# Designing a nanobody against the HicA toxin

The binder covers a mixed surface on HicA, the toxin of a toxin-antitoxin pair from Eubacteriales. Helices rich in arginine and lysine lie beside a patch of strands and loops that offers polar groups along with isoleucine and phenylalanine side chains.

Target sequence: MPYRFTTGDIKKIARRLGLQKIRDKVWSGIDINGQFLQTYIHDHGDGVQVKTGTAKRQAEQMGFKDLEDMYDFLKDNKRTR

Starting nanobody (VHH, 122 residues): QVQLVETGGGLVQAGGSLRLSCAASGNISSLYQMGWYRQAPGKQRELVAAIRSDGITAYADSVQGRFTISRDNAKNAVYLQMNSLTPEDTAVYFCNANEDPGDDDDVNNAYWGQGTQVTVSS

Co-folded model of the target and the binder:
């Protein structure tokens, strides 16, 4: 089954990474690998499903290896890396 | 709830240095990331430097090599040493911190200071 993410899931991942929302839809901080990150999170509502292509780009920007890596991070709230 | 208080801002001539301090107080269980953002007139707020509890740091390109972020976990404080200042560094500098979410996925424990003005004259 392909991995599926809502906007709410992406925002939860951002919060766990310590990213701060600095203005509308713009989040900034340090990615999973310790690199400087400023990223845009489209927010059409927390329950809205993110298209797979958008989710892949978001995972790459946040430093995840792939969608599975990002999904594992979301589901394992003890993981920091 | 956590309160962040910035000190150390002021007026300095180009080429000079300032050291910003930010102390966290209140119910502080575990701060994960602390950092500094700045906002100049007519510009959007931008990340200047950040430091994680594991010691990893990141800097904006415009300040790399001139600014140093450091952290004192015993005091729950973060510092920004700013060297070789230029007028382009003029901004309000905001301290920022967030707590480690731990087992509570839905808690958004992000905190901001009121900001401290840094003005660099030519």
């Amino acid at each position: 089954m392909p991995y599926r993410f809502t906007t709410g899931d992406i925002k939860k991942i951002a919060r766990r990474l310590g990213l701060q929302k600095i203005r509308d839809k713009v989040w900034s901080g340090i990615d999973i690998n310790g690199q400087f990150l400023q990223t845009y999170i489209h927010d059409h509502g927390d329950g809205v499903q993110v298209k797979t292509g958008t989710a892949k780009r978001q995972a790459e920007q946040m430093g995840f290896k792939d969608l599975e890596d990002m999904y594992d991070f979301l589901k394992d709230n003890k993981r920091t890396r | 709830q956590v309160q962040l208080v910035e000190t150390g801002g002021g007026l300095v001539q180009a080429g000079g240095s300032l050291r910003l301090s930010c102390a966290a107080s209140g119910n502080i269980s575990s701060l994960y990331q602390m950092g500094w953002y700045r906002q100049a007139p007519g510009k959007q707020r931008e990340l200047v430097a950040a430091i994680r509890s594991d010691g990893i740091t990141a800097y904006a390109d415009s300040v790399q090599g001139r600014f140093t972020i450091s952290r004192d976990n015993a005091k729950n404080a973060v510092y920004l040493q700013m060297n070789s200042l230029t007028p382009e560094d003029t901004a309000v500098y905001f301290c920022n911190a967030n707590e480690d979410p731990g087992d509570d996925d839905d808690v958004n424990n992000a905190y901001w200071g009121q900001g401290t003005q840094v003005t660099v004259s030519s």

All structures and binding outcomes here are computational estimates, and none has been measured. Residues are numbered sequentially along each chain rather than by an antibody scheme. Each trial modifies the running best and is compared with it.

## The CDR2 and CDR3 loops

Trial 1 changes the binder's asparagine 98 to leucine, in CDR3. The starting design has no reliable pose, so the asparagine has no assignable partner. The variant's predicted interaction loses strength against the running best. It also lacks a dependable pose, leaving no contacts to explain the result.

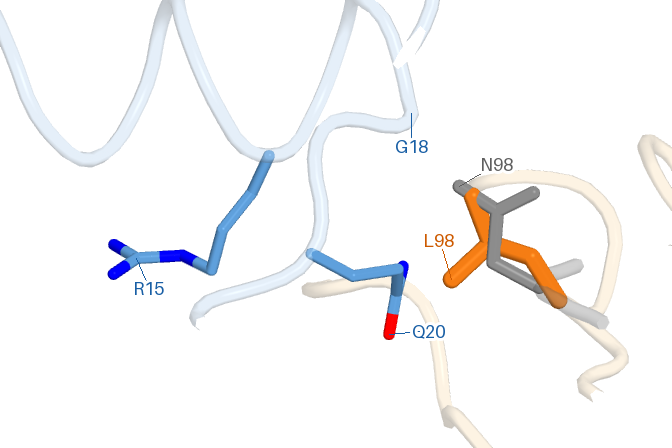
Asparagine 98 to leucine near target Arg15, Gly18 and Gln20, with the old side chain gray, the new one orange and target residues blue. Here and below, any dashes link polar atoms that lie close in one sampled model; the text counts only contacts that most of the models share.

Trial 2 changes arginine 52 to phenylalanine and tyrosine 59 to phenylalanine, both in CDR2 and without known partners. Given these substitutions, the model expects diminished binding. The pose remains uncertain, and neither change can be singled out.

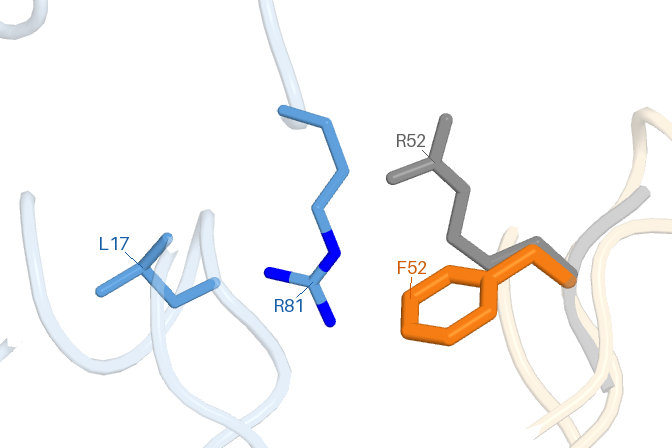
Arginine 52 to phenylalanine near target Leu17 and Arg81, with the old binder overlaid on the new pose.

Trial 3 changes proline 101 to tyrosine, at another CDR3 position with no established contacts. The modeled complex suggests tighter binding, and the substitution is carried forward. A credible pose emerges, with Tyr101 lying against the target's Arg16, Phe73, Asp76 and Lys78 and hydrogen bonding to Asp76. Tyrosine probably suits this site because its ring can meet both phenylalanine and the long stems of basic side chains, while its hydroxyl reaches the acid.

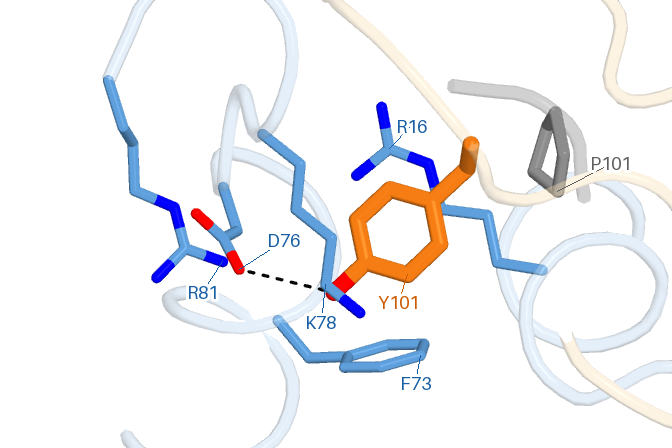
Proline 101 to tyrosine among target Arg16, Phe73, Asp76, Lys78 and Arg81.

## Around the target's Ile30 loop and helices

Trial 4 changes glutamine 33 to valine in CDR1 and aspartate 103 to glutamate in CDR3. The glutamine rests on target Ile30, while the aspartate contacts target Asn77 and forms a backbone hydrogen bond with Arg16. Relative to the running best, predicted binding improves, and both substitutions are kept. Val33 only grazes the target's Leu17, Gly18 and Ile30, and Glu103 brushes its Asn77 and Lys78. Valine may suit its nonpolar surroundings, but these light contacts do not explain the gain or show which change supplies it.

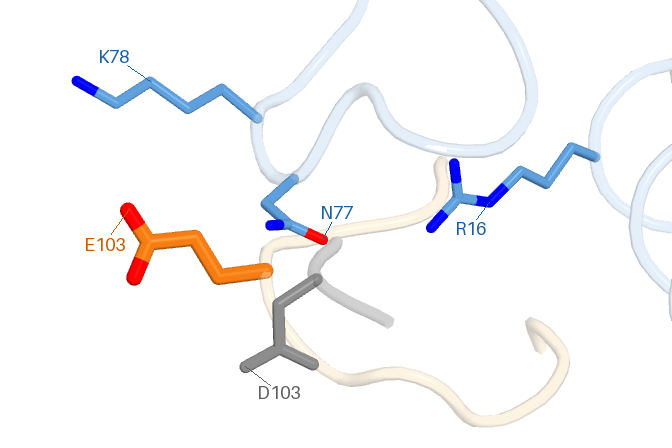
Aspartate 103 to glutamate near target Arg16, Asn77 and Lys78.

Trial 5 changes isoleucine 56 to glutamine and tyrosine 59 to methionine in CDR2. The isoleucine sits against target Gly34, and the tyrosine skims target Phe36. The modeled interaction loses strength. Gln56 makes only glancing contact with the target's Ile30, Asn33 and Gly34, and Met59 stays marginal at Phe36. Looser packing may outweigh a new hydrogen bond from binder Arg52 to the target's Asp31 backbone, though the substitutions are not tested separately.

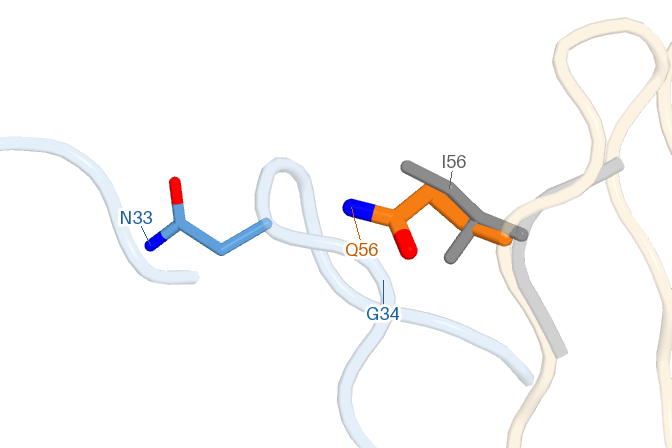
Isoleucine 56 to glutamine beside target Asn33 and Gly34.

Trial 6 changes CDR3 aspartate 105 to tyrosine. The aspartate forms a salt bridge with target Lys12. The model expects diminished binding. Tyr105 finds no lasting partner, and although binder Trp112 gains contact with target Ile22, Arg52 loses its hydrogen bond to the target's Ile32 backbone and Tyr101 loses its hold on Phe73 and Asp76. Removing an acid from beside a basic helix plausibly unsettles the wider interface.

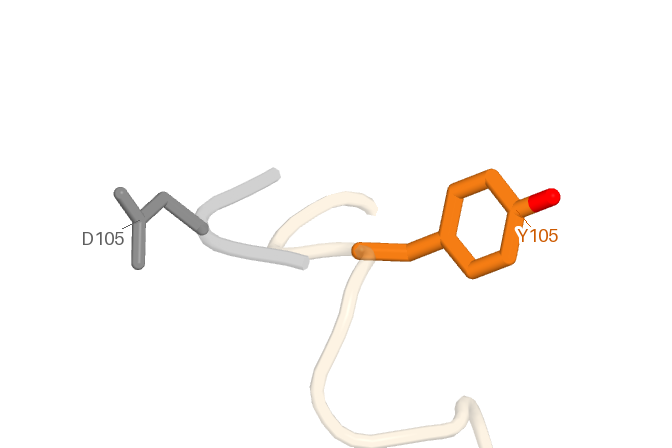
Aspartate 105 to tyrosine, with the old binder overlaid on the new pose and no target residue close enough to draw.

Trial 7 changes the binder's serine 30 to isoleucine, at a CDR1 position with no stable target contact. The modeled complex suggests essentially unchanged binding, and the running best stays. Isoleucine finds no partner either, so its extra nonpolar surface apparently goes unused.

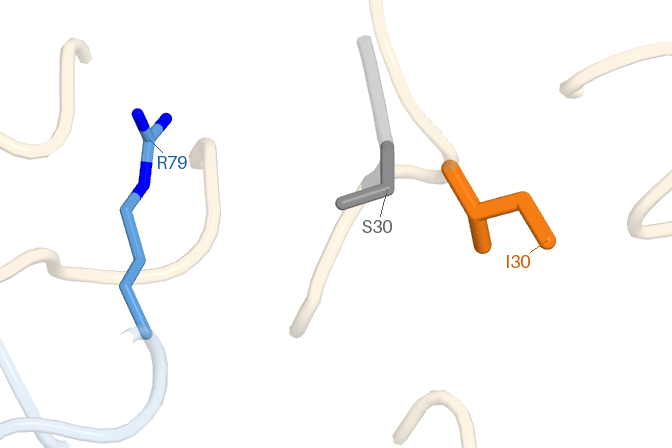
Serine 30 to isoleucine, shown with target Arg79.

Trial 8 changes CDR3 valine 107 to methionine. The valine lies against target Arg15. Predicted binding persists about unchanged, and valine is retained. Methionine touches Arg15 only lightly, and hydrogen bonds from binder Gln44 to target Arg23 and binder Tyr101 to target Asp76 disappear. The contacts do not explain why these losses cost so little.

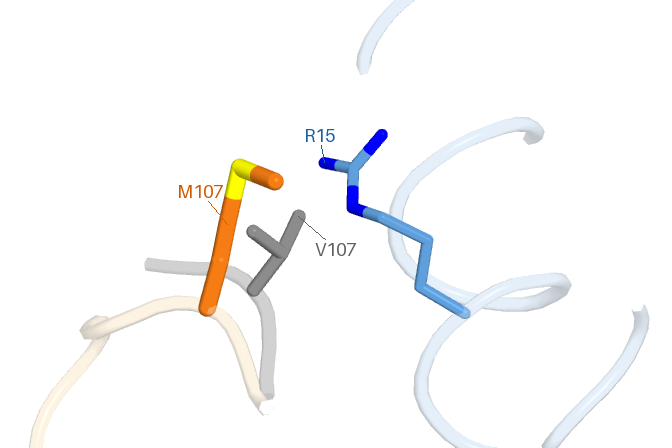
Valine 107 to methionine beside target Arg15.

## CDR3 and the neighboring CDR1 and CDR2 contacts

Trial 9 changes asparagine 96 to glutamate at the base of CDR3, where asparagine contacts Gln20 on a target strand. The predicted interaction loses much of its strength. Glu96 keeps that contact and hydrogen bonds to Gln20, and binder Asn98 gains contacts with target Gly18 and Gln20. However, Tyr32 leaves target Leu17, and Tyr101 loses Phe73 and Asp76. The longer, charged side chain may win local bonds at the expense of these aromatic contacts.

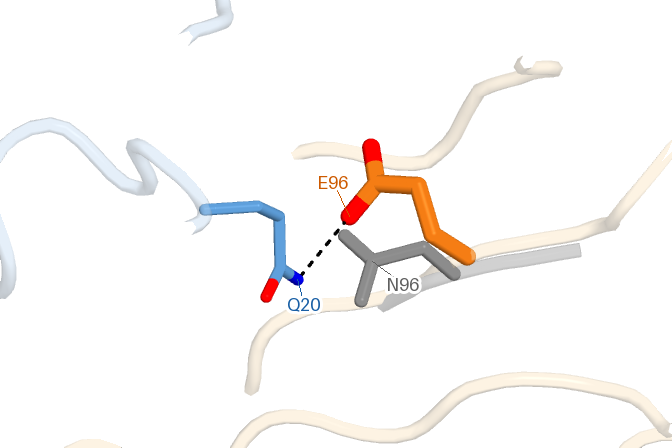
Asparagine 96 to glutamate beside target Gln20.

Trial 10 changes CDR2 alanine 50 to serine and CDR3 tyrosine 101 to histidine. The alanine grazes target Ile30, while the tyrosine contacts target Arg16, Phe73 and Lys78 and hydrogen bonds to Asp76. The model expects greatly diminished binding. No reliable pose remains. Histidine's shorter reach is a plausible cause, given trial 3, but the serine may contribute.

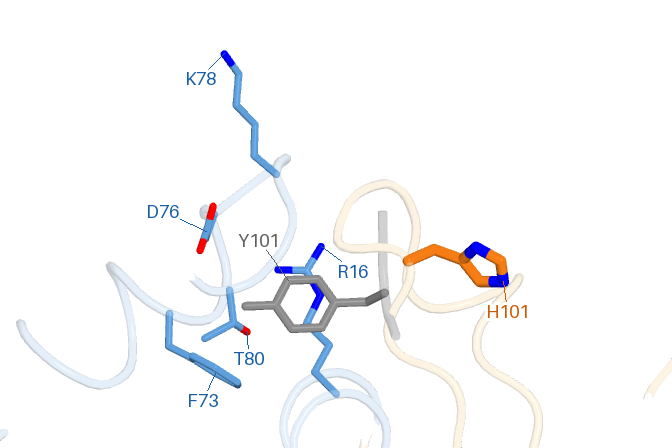
Tyrosine 101 to histidine, overlaid on the earlier pose near target Arg16, Phe73, Asp76 and Lys78.

Trial 11 changes aspartate 100 to glutamate and glycine 102 to aspartate in CDR3. The aspartate has no steady partner, and the glycine skims target Arg16, Asn77 and Lys78. The modeled complex suggests little change in binding, and neither substitution is kept. Neither new acid engages the target, and the pose shifts. Gains by binder Tyr37 at target Ser28 and Asn98 at Gly18 may offset losses by binder Tyr32, Arg52 and Ala58.

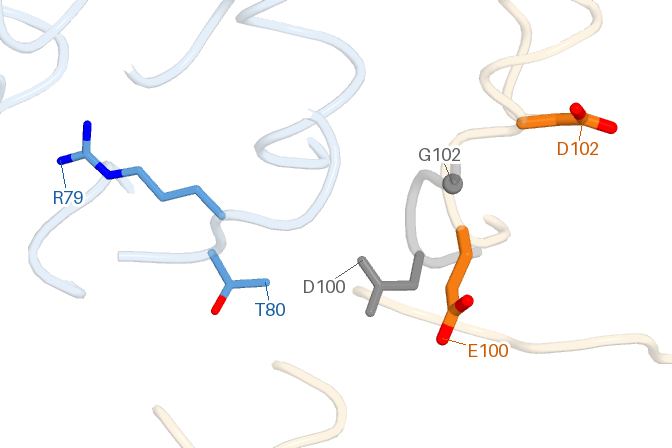
Aspartate 100 to glutamate and glycine 102 to aspartate near target Arg79 and Thr80.

Trial 12 changes CDR1 tyrosine 32 to histidine. The tyrosine rests on target Leu17. Predicted binding deteriorates. Histidine merely brushes the target's Arg16, Leu17, Gly18, Thr80 and Arg81, and the salt bridge from binder Asp105 to target Lys12 is lost. The smaller ring probably covers the leucine less well.

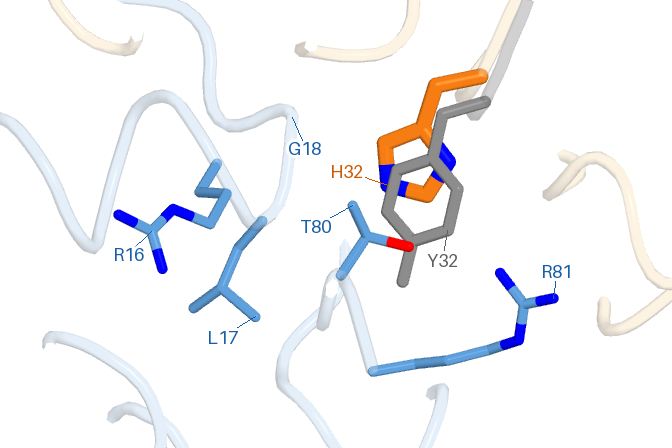
Tyrosine 32 to histidine near target Arg16, Leu17, Gly18, Thr80 and Arg81.

Trial 13 changes CDR2 arginine 52 to threonine. The arginine lies along target Ile30 and hydrogen bonds to the Ile32 backbone. The modeled interaction becomes far weaker. Threonine only grazes target Ile30 and Arg81. Binder Tyr32 trades target Leu17 for Thr80, Ala60 leaves Phe36, and Tyr101 leaves Phe73, although Asn98 gains a bond to the Gly18 backbone. Arginine likely works by combining a long stem for packing with a hydrogen-bonding tip, a pairing that phenylalanine in trial 2 also lacks.

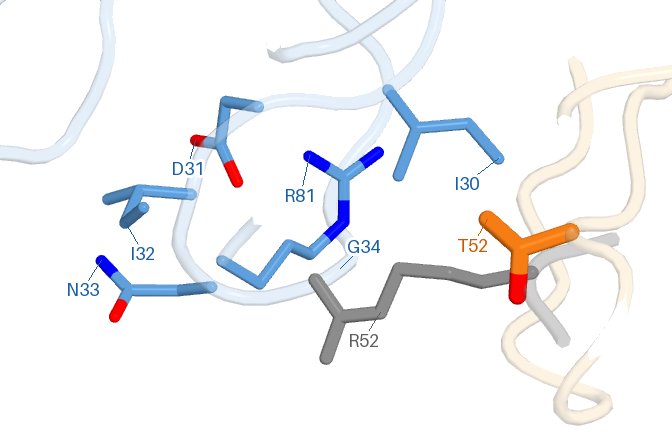
Arginine 52 to threonine near the target loop from Ile30 to Gly34 and Arg81.

Trial 14 changes alanine 50 to tryptophan and asparagine 96 to histidine. The alanine skims target Ile30, and the asparagine contacts target Gln20. The model expects much poorer binding. The variant has no dependable pose. Either ring could crowd the interface, and their effects cannot be separated.

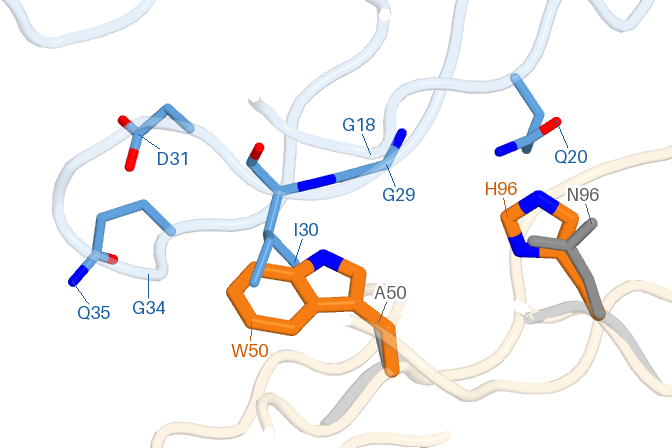
Alanine 50 to tryptophan and asparagine 96 to histidine, overlaid on the earlier pose near target Gln20, Gly29 and Ile30.

## The target's C-terminal stretch and Arg15 to Gly18

Trial 15 changes CDR3 glutamate 103 to leucine. The glutamate lightly touches target Asn77 and Lys78. The modeled complex suggests tighter binding, and leucine is carried forward. It settles against target Asn77 and Arg79, while binder Asn98 gains contact with target Gly18 and Ala58 leaves Ile30. Despite the nearby positive charges, this position seems better served by nonpolar packing than by an acid that forms no salt bridge.

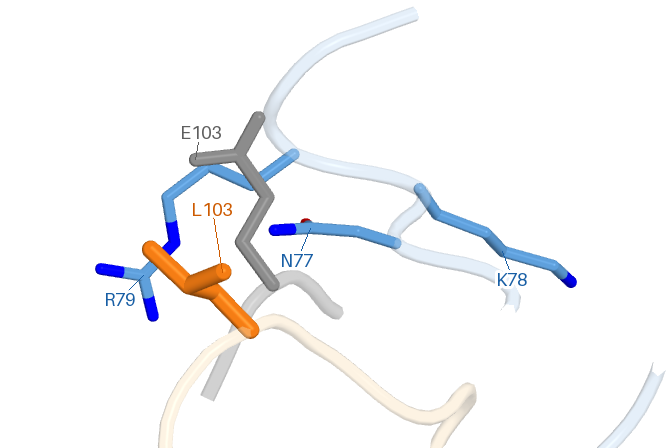
Glutamate 103 to leucine beside target Asn77, Lys78 and Arg79.

Trial 16 changes tyrosine 32 to leucine, where the tyrosine again rests on target Leu17. Predicted binding deteriorates sharply. Leucine only skims target Arg16, Leu17 and Gly18, and the pose moves. Binder Ala50 gains contact with target Ile30, but Arg52 loses Ile30 and Ile32, and Asp100 loses a salt bridge it makes with Lys78 in the running best. Together with trial 12, this suggests that tyrosine's broad ring helps set the binder's orientation.

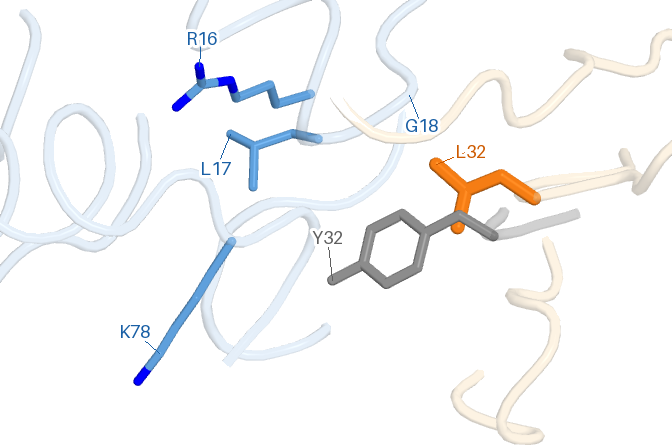
Tyrosine 32 to leucine near target Arg16, Leu17, Gly18 and Lys78.

Trial 17 changes valine 33 to threonine and aspartate 100 to proline. In the running best, the valine sits against target Ile30, and the aspartate contacts target Lys78 through packing and a salt bridge. The predicted interaction loses much of its strength. No trustworthy pose is found. Threonine adds polarity at a nonpolar contact, while proline removes a charge and constrains CDR3, so either could be responsible.

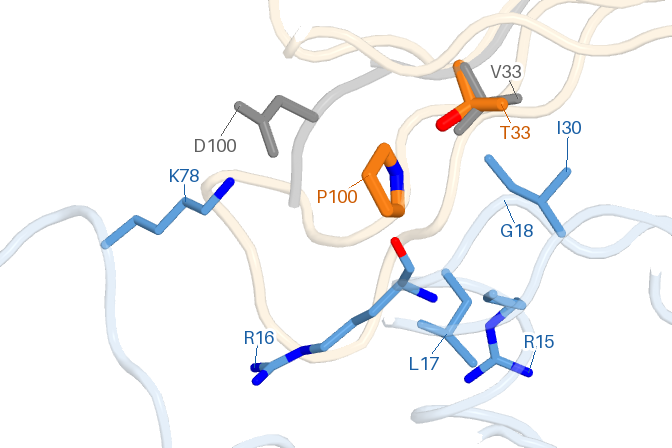
Aspartate 100 to proline and valine 33 to threonine, overlaid on the earlier pose near target Arg16, Leu17, Ile30 and Lys78.

Trial 18 revisits asparagine 98 to leucine. The asparagine now hydrogen bonds to the target's Arg15 backbone and lies against Gly18. The model expects greatly diminished binding. The pose becomes unreliable, probably because leucine is similar in shape but its side chain cannot hydrogen bond. The direction agrees with trial 1.

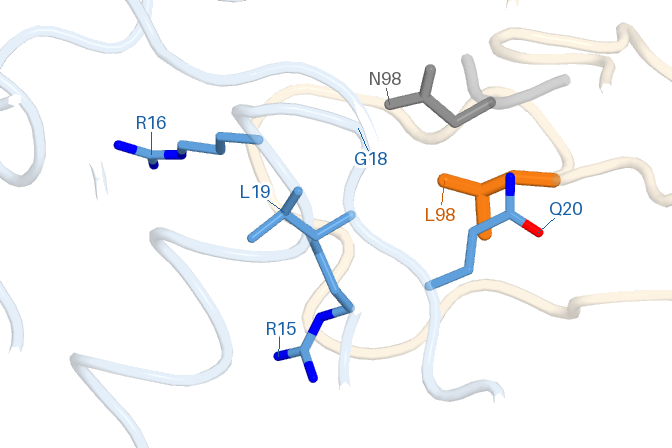
Asparagine 98 to leucine near target Arg15, Arg16, Gly18, Leu19 and Gln20.

Trial 19 changes tyrosine 32 to leucine and leucine 103 to glutamate. The tyrosine contacts target Leu17, and the leucine contacts target Asn77 and Arg79. The modeled complex suggests much looser binding. Both new side chains make only glancing contacts. Binder Arg52 again loses target Ile30 and Ile32, despite gains by Ala50 and Ala58 at Ile30 and Asn98 at Gln20. Trials 15 and 16 suggest that each substitution is unfavorable alone.

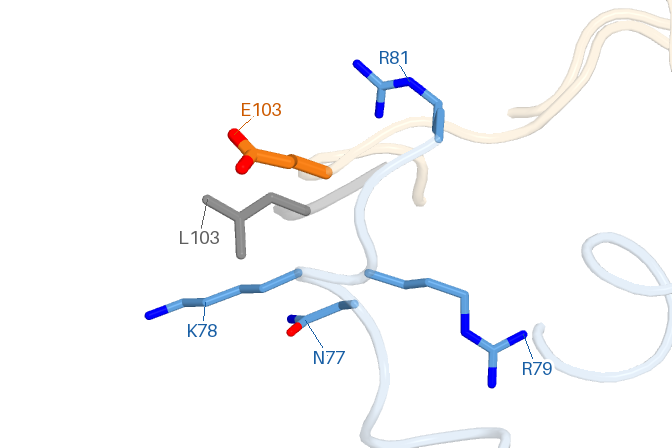
Leucine 103 to glutamate near target Asn77, Lys78, Arg79 and Arg81.

## The complete interface

The overall best is the trial 15 design, which differs from the start at Val33, Tyr101 and Leu103. Its predicted binding is far better than the starting design's, though confidence in the interface is only moderate.

Final sequence: QVQLVETGGGLVQAGGSLRLSCAASGNISSLYVMGWYRQAPGKQRELVAAIRSDGITAYADSVQGRFTISRDNAKNAVYLQMNSLTPEDTAVYFCNANEDYGLDDDVNNAYWGQGTQVTVSS

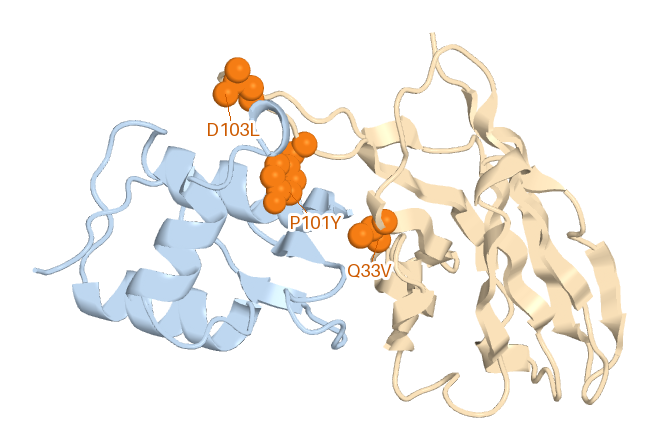
The final complex, with the target pale blue, the binder pale orange and side chains that differ from the start as orange spheres.

Along the target's helices and adjoining loops, the predictions favor binder Tyr101 between Arg16, Phe73, Asp76 and Lys78, nonpolar Leu103 against Asn77 and Arg79, and the large ring of Tyr32 over Leu17. Acids appear useful where they pair directly: binder Asp100 with target Lys78, Asp106 with Arg16 and, in earlier models, Asp105 with Lys12.

Toward the strands and the Ile30 loop, they favor small neutral amides, with binder Asn98 at the target's Arg15 backbone and Asn96 at Gln20, and long, hydrogen-bonding Arg52 across Ile30 and Ile32. Binder Val33 and Ile56 add nonpolar contact, though neither is tested alone. The unvaried framework also contributes, with Tyr37, Gln44 and Trp112 on the target's strands and Leu47 and Ala60 on its Phe36.

The predictions argue against shrinking binder Tyr32 or Arg52, removing the amide at 98, or placing glutamate at 96 or 103. Paired substitutions also urge caution about histidine at 101 and bulky rings at 50 and 96. Extra charge or nonpolar bulk shows no predicted benefit where it finds no partner on the target.